Client: The target is an unannotated protein from Actinomycetota: MKKALAHQDPEQVKVGPWDSNDPDRSEPPQGWTAIDLGALIVHIPNDVELRMEVREEDNAVLGIEIEAKDLVMQLMAYAGPRSSDMWDEVRGEIAQSITAEGGTFSDRQVGTRTHLIAVLKDGSKSINARFMGYDGPRWFVRAVISGARAHDDSAIGGLQDIVNNVVVVRDDLARPMQEPLNLSLPSGPAQVL

The starting minibinder is: MAKKKSRLRVGGELYRRIKYDLKGGTLVEFDDDDYDSESDFIFQFWQRREHRRRRRRRRRRRR

This is the structural model for those sequences.
């Protein structure tokens, strides 16, 4: 039994984030726009807003924000080990940081993944947040959803679809673990004056 | 005479925020009315954590 392909479960359909060399990588939905940031390619539908945080010193992109309705998702990719399990370690570190700044957290199983459900404290303000992490070969993607409905499993499907179509392009250069991958502003069409 | 743009400072580093206009494939800077305090806080939360990790890595490499 267990050696047979009794696990013909349709849930074996693999989803992203994808390693760029993954032969099983699916095409993004039709009509979605590819935004090439170098080490990360983000595919988005036309009903969301994409924003980036760019370090002025060198124009490195160190944050990506996607706003969909009343939720905002922040994405980033980091160097990781060849063996997986970085999310479990990082989740523990995030929880410690949340607690140190006065917030609360709990783990929640969503499908086959563990999300970190949190209330962050910014002085007297509380922020609902959902932390998600995705291990890959030599990379790690983390996402944070915020907004009033960030803790509602039924509200995040559109943002999860975007994460499922992210592609990570890991070069051969060695990097310290958890160092941000190199992201840069996307090339756009030339603007005529 | 330009007004302050959408800038964030974290740990001595300065960041500007840029929107991607899907229709034209162009980049547009935030103005002051585009600020979102929750997103700013979450970005700063991550950058504070990253800056702490960089300092720890430098101390270990002194060995």
């Amino acid at each position: 039994m267990k050696k047979a392909l009794a696990h013909q479960d349709p849930e074996q359909v693999k989803v992203g984030p994808w390693d760029s060399n993954d032969p099983d990588r699916s095409e993004p939905p039709q009509g979605w726009t590819a935004i090439d940031l170098g080490a990360l390619i983000v595919h988005i539908p036309n009903d969301v807003e994409l924003r980036m945080e760019v370090r002025e010193e060198d124009n490195a992109v160190l944050g990506i924000e996607i706003e969909a309705k009343d939720l905002v998702m922040q994405l980033m990719a980091y160097a990781g080990p060849r063996s997986s399990d970085m999310w479990d370690e990082v989740r523990g570190e995030i929880a410690q940081s949340i607690t140190a700044e006065g917030g609360t957290f709990s783990d929640r199983q969503v499908g086959t993944r563990t999300h970190l459900i949190a209330v962050l404290k910014d002085g007297s303000k509380s922020i609902n947040a959902r932390f998600m992490g995705y291990d890959g070969p030599r990379w790690f993607v983390r996402a944070v959803i915020s907004g009033a409905r960030a803790h509602d499993d039924s509200a995040i499907g559109g943002l999860q679809d975007i994460v499922n179509n992210v592609v990570v392009v890991r070069d051969d250069l060695a990097r310290p673990m958890q160092e941000p991958l190199n992201l840069s502003l996307p090339s756009g069409p030339a603007q005529v004056l | 005479m330009a007004k302050k743009k959408s800038r964030l400072r974290v740990g001595g580093e300065l960041y500007r925020r840029i929107k991607y206009d899907l229709k034209g494939g162009t980049l547009v800077e935030f103005d002051d009315d585009d600020y979102d305090s929750e997103s700013d806080f979450i970005f700063q939360f991550w950058q504070r954590r990253e800056h702490r990790r960089r300092r720890r890595r430098r101390r270990r490499r002194r060995r």

Consultant: Nothing here is measured in a lab: a model predicts the structures and judges each effect from the interface.

Client: What comes of giving the binder alanine in place of Arg17 on strand 2, with serine in place of Gly24 and arginine in place of Tyr35 in loops?

Consultant: Predicted binding improves, making this the parent sequence. Ala17 gives up most of arginine's contact with target Glu53, while Arg35 forms a salt bridge to it where tyrosine had no steady partner. Ser24 makes no lasting contact. The charge pair plausibly helps, but no swap is isolated.

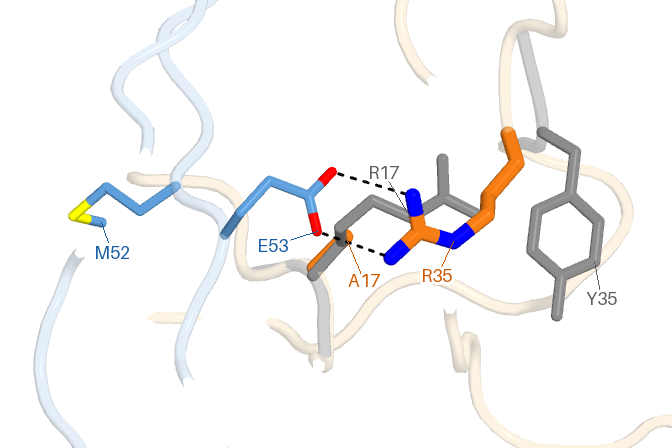
The Ala17 and Arg35 swaps near target Met52 and Glu53, with old side chains gray, new ones orange and target residues blue. Throughout, dashed lines are the polar contacts of just the one model drawn; only those that persist from model to model count as bonds in the text.

Client: On the helix, what about glutamine in place of Phe43, methionine in place of Phe45 and valine in place of Trp46?

Consultant: Predicted binding is reduced, so the parent stays. Gln43 holds only target Leu62, Met45 leaves the target's Ile94, Ile98 and Phe131 for Leu120, and Val46 loses Ile94 too. Removing three aromatic side chains probably leaves this largely hydrophobic surface poorly filled.

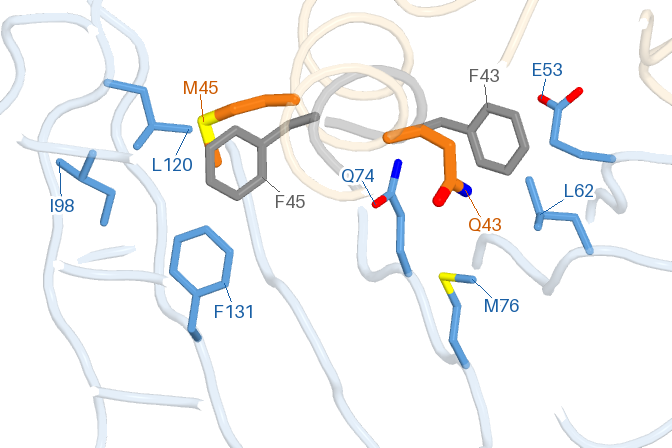
The Met45 and Gln43 swaps among target Leu62, Ile98, Leu120 and Phe131.

Client: And threonine in place of Leu14 on strand 2, valine in place of loop residue Phe30 and alanine in place of helical Ser39?

Consultant: This candidate improves predicted binding and becomes the parent sequence. The three positions keep their respective target partners, Glu56, Arg51 and Gln74. Elsewhere, binder Ile18 settles against target Met52, and binder Asp34 gains a backbone hydrogen bond with Arg51. Threonine suits strands and alanine suits helices, which may steady the fold.

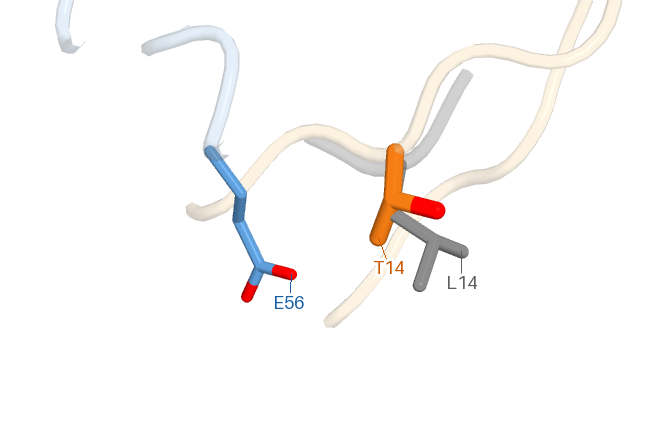
The Thr14 swap beside target Glu56.

Client: What about alanine in place of Arg16 on strand 2, with valine in place of Ile42 and leucine in place of Glu50 on the helix?

Consultant: Predicted binding is essentially unchanged, and the parent stays. Ala16 loses target Glu56 and Asn59 but keeps its backbone pairing with Val54. Val42 loses target Leu120, while Leu50 gains target Tyr78, perhaps compensating.

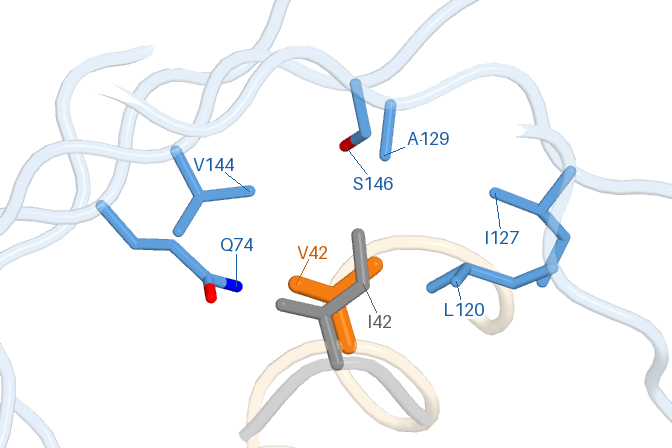
The Val42 swap near target Gln74, Leu120 and Val144.

Client: How about methionine in place of Leu27 on strand 3, with leucine in place of Glu38 and glycine in place of Ala39 on the helix?

Consultant: They reduce predicted binding and are dropped. Met27 loses target Val192, Leu38 adds target Val72, and Gly39 keeps the backbone bond to target Gln74. These contacts explain little, though flexible glycine may loosen the helix.

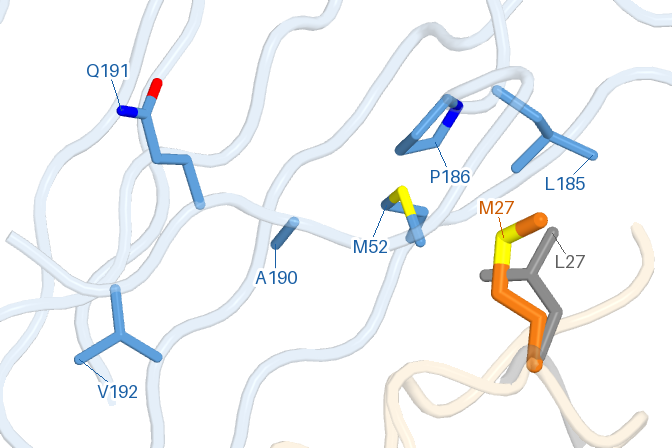
The Met27 swap near target Leu185, Pro186 and Val192.

Client: And phenylalanine in place of Tyr15 and arginine in place of Lys19 on strand 2, plus glutamate in place of loop residue Asp34?

Consultant: Predicted binding holds level, so the parent stands. Phe15 touches the same target residues, including Val54, Arg55 and Leu62, suggesting the hydroxyl is dispensable. Glu34 keeps the backbone bond, and Arg19 adds a salt bridge to target Glu49 without evident benefit.

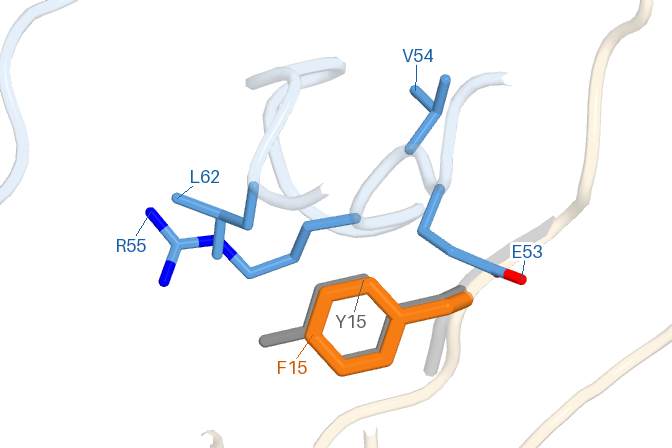
The Phe15 swap beside target Glu53, Val54, Arg55 and Leu62.

Client: What of glycine in place of Leu8 on strand 1, methionine in place of Arg16 and isoleucine in place of Asp34?

Consultant: Predicted binding is sharply reduced, and the candidate is dropped. Met16 keeps its backbone pairing but loses target Asn59, Ile34 trades its hydrogen bond with target Arg51 for simple contact, and binder Arg7 shifts from target Glu56 to Glu53. Leu8 only grazes the target, so any harm from glycine may come through the binder's own fold.

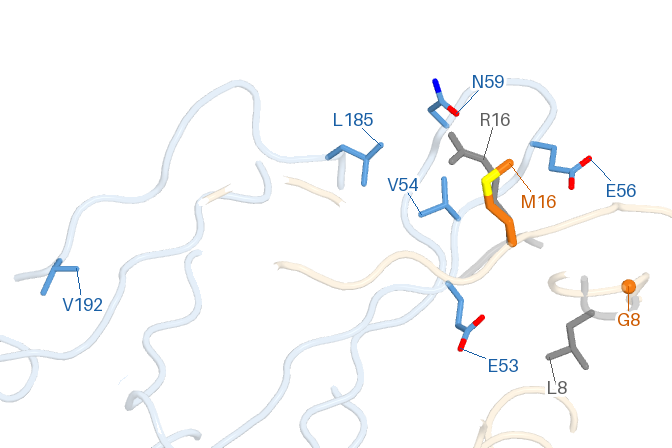
The Met16 and Gly8 swaps near target Glu53, Val54, Glu56 and Asn59.

Client: Suppose valine in place of Ile18, on strand 2, joins phenylalanine in place of Tyr15 and glutamate in place of Asp34?

Consultant: Predicted binding is about the same, and the parent remains. Phe15 and Glu34 preserve their contacts. The shorter Val18 loses target Val54 and Leu185 but keeps its backbone pairing with Met52, which may matter more.

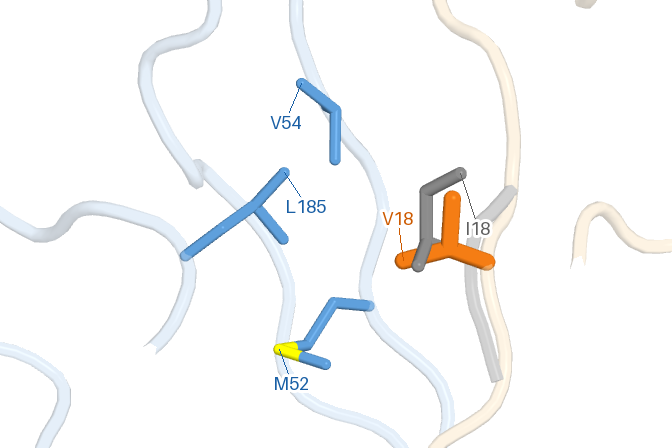
The Val18 swap near target Met52, Val54 and Leu185.

Client: What about arginine in place of Leu27, with histidine in place of Phe43 and asparagine in place of Gln47 on the helix?

Consultant: There is no clear change in predicted binding, so none is kept. Arg27 exchanges hydrophobic contacts for a hydrogen bond to target Pro186's backbone. His43 retains target Leu62 and hydrogen-bonds to Glu65 and Gln74, while Asn47 loses only a marginal contact. Polar bonds may offset the lost packing.

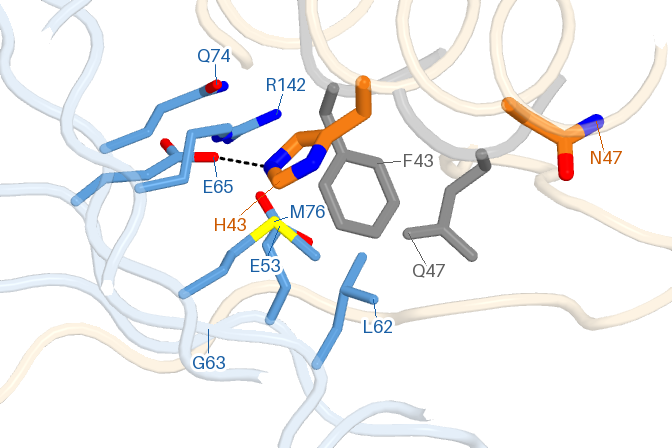
The His43 and Asn47 swaps near target Leu62, Glu65 and Gln74.

Client: And valine in place of Tyr20 on strand 2, with phenylalanine in place of Trp46 and histidine in place of Arg48 on the helix?

Consultant: The parent stays, as predicted binding is effectively unchanged. Val20 loses target Pro186 but keeps Ile35 and the backbone pairing with Leu50. Phe46 covers tryptophan's partners plus target Phe131, so a smaller ring seems sufficient. His48 gives up the salt bridge to target Glu101.

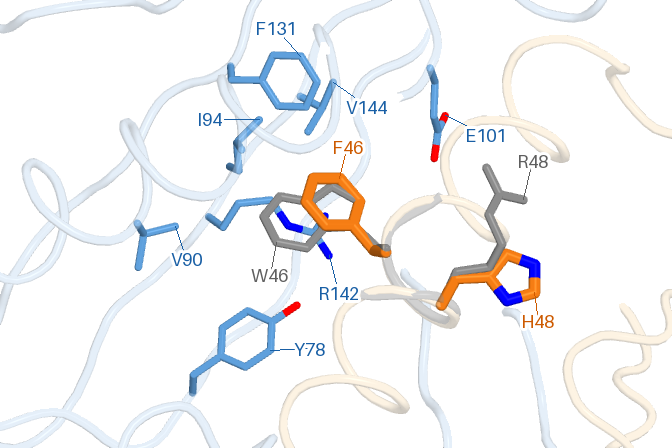
The Phe46 and His48 swaps near target Ile94, Glu101, Phe131 and Arg142.

Client: How about valine in place of Glu13 on strand 2, valine in place of Ile42 and leucine in place of Trp46?

Consultant: This candidate roughly matches the parent in predicted binding and is not adopted. Val13 still touches target Arg55, without the salt bridge. Val42 loses target Leu120, and Leu46 keeps only target Arg142. Binder Arg49 now reaches target Ile94, possibly filling in.

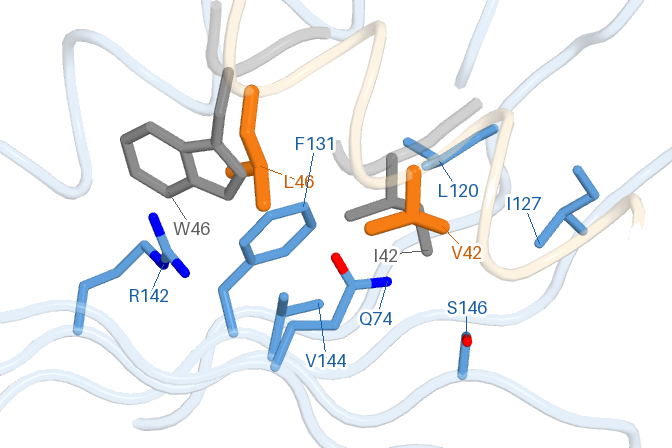
The Val42 and Leu46 swaps near target Leu120, Arg142 and Val144.

Client: Along the helix, what of glycine in place of Ala39, tyrosine in place of Phe45 and phenylalanine in place of Arg53?

Consultant: Predicted binding is greatly reduced, so the parent stands. Gly39 loses the bond to target Gln74. Tyr45 leaves target Ile94 and Phe131, perhaps because its hydroxyl suits that greasy patch poorly. Phe53 loses the links to target Glu93 and Gln178, and the salt bridges of binder Arg48 and Arg49 also disappear. Any of the swaps could contribute.

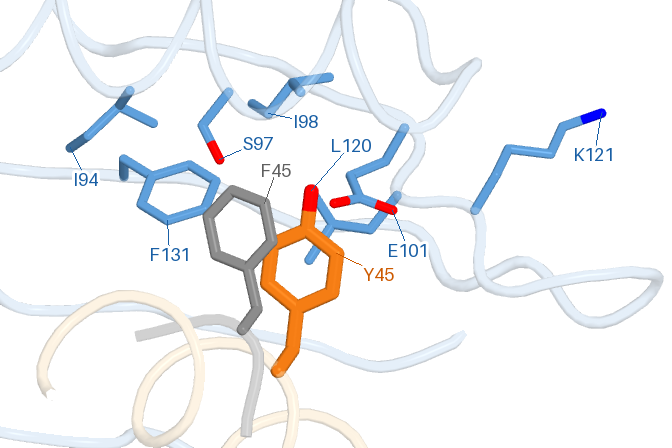
The Tyr45 swap near target Ile94, Glu101, Leu120 and Phe131.

Client: And phenylalanine in place of loop residue Arg7, tyrosine in place of Glu13 and arginine in place of Lys19?

Consultant: They leave predicted binding about level and are not kept. Phe7 and Tyr13 forfeit salt bridges to target Glu56 and Arg55, and Arg19 only brushes the target. However, Tyr13 lies against target Arg55 and Glu57, and binder Arg16 takes over the Glu56 bridge, which may balance the losses.

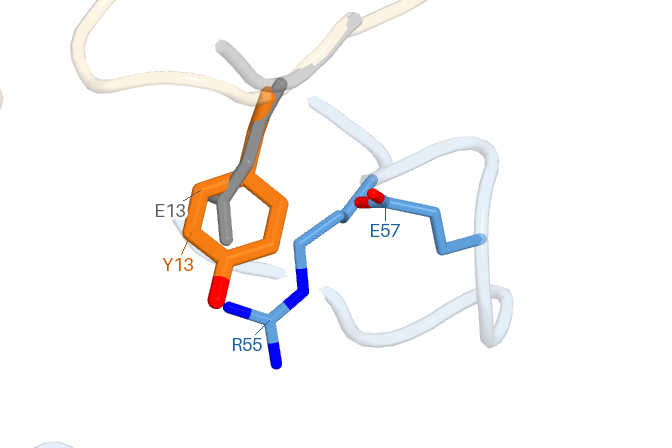
The Tyr13 swap beside target Arg55 and Glu57.

Client: What about tyrosine in place of Arg16, with methionine in place of Ile42 and methionine in place of Arg57 on the helix?

Consultant: Predicted binding hardly moves, and the parent remains. Tyr16 preserves arginine's contacts and also rests against target Val54. Met42 trades target Gln74 and Val144 for Phe131. Met57 loses the bond to target Met177's backbone, which appears dispensable here.

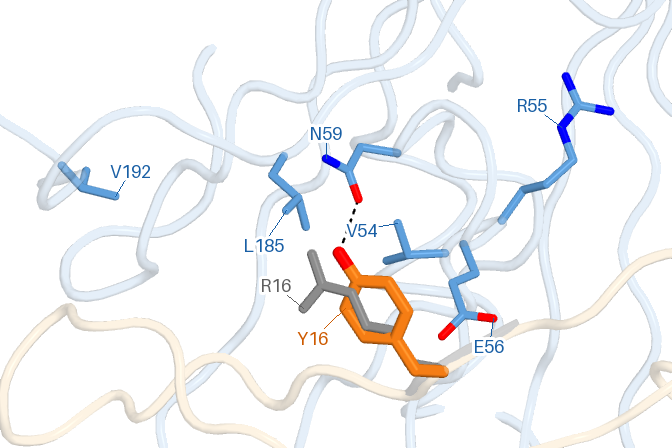
The Tyr16 swap near target Val54, Glu56 and Asn59.

Client: And valine in place of Glu13, phenylalanine in place of Tyr15 and valine in place of helical Phe41?

Consultant: Again predicted binding is about unchanged, so the parent stays. Val13 loses its salt bridge, Phe15 loses target Glu53, and Val41 loses target Leu120 while keeping Asp122 and Ile127. The remaining packing apparently suffices.

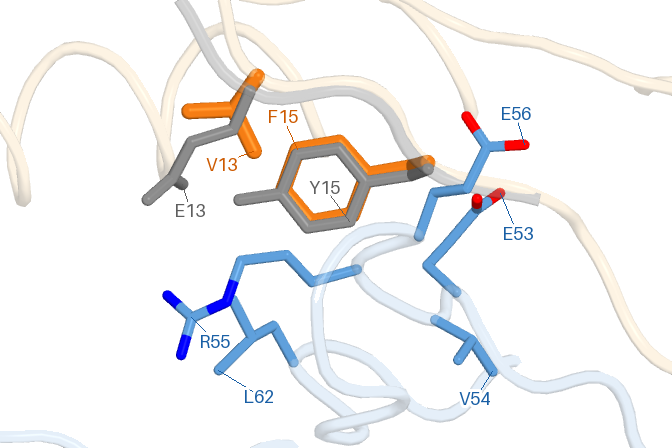
The Phe15 and Val13 swaps near target Val54, Arg55 and Leu62.

Client: Which design is best overall?

Consultant: The third candidate, whose Thr14, Ala17, Ser24, Val30, Arg35 and Ala39 together improve predicted binding over the start: MAKKKSRLRVGGETYRAIKYDLKSGTLVEVDDDDRDSEADFIFQFWQRREHRRRRRRRRRRRR

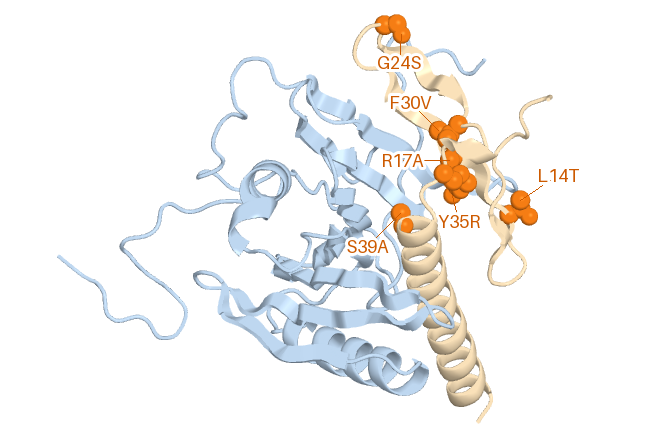
The final complex, with the target pale blue, the binder pale orange and side chains differing from the start as orange spheres.

Client: What does this target want from a binder?

Consultant: The predictions favor a strand whose positions 14, 16, 18 and 20 pair with the target's backbone from Leu50 to Glu56, with considerable freedom in side chains. They also favor a helix with hydrophobic residues at 41, 42 and 46, a ring at 43, and Phe45 against target Ile94 and Phe131. Alanine suits binder position 39, and arginines at 35, 49 and 53 complement target Glu53 and Glu93.

They disfavor removing the binder's rings at 43, 45 and 46 together. Both candidates that replace Phe45 fare worse, as do both with Gly39. Binder Gly8, Ile34 and Phe53 also warrant caution, though every swap comes in a group, so these preferences remain inferences.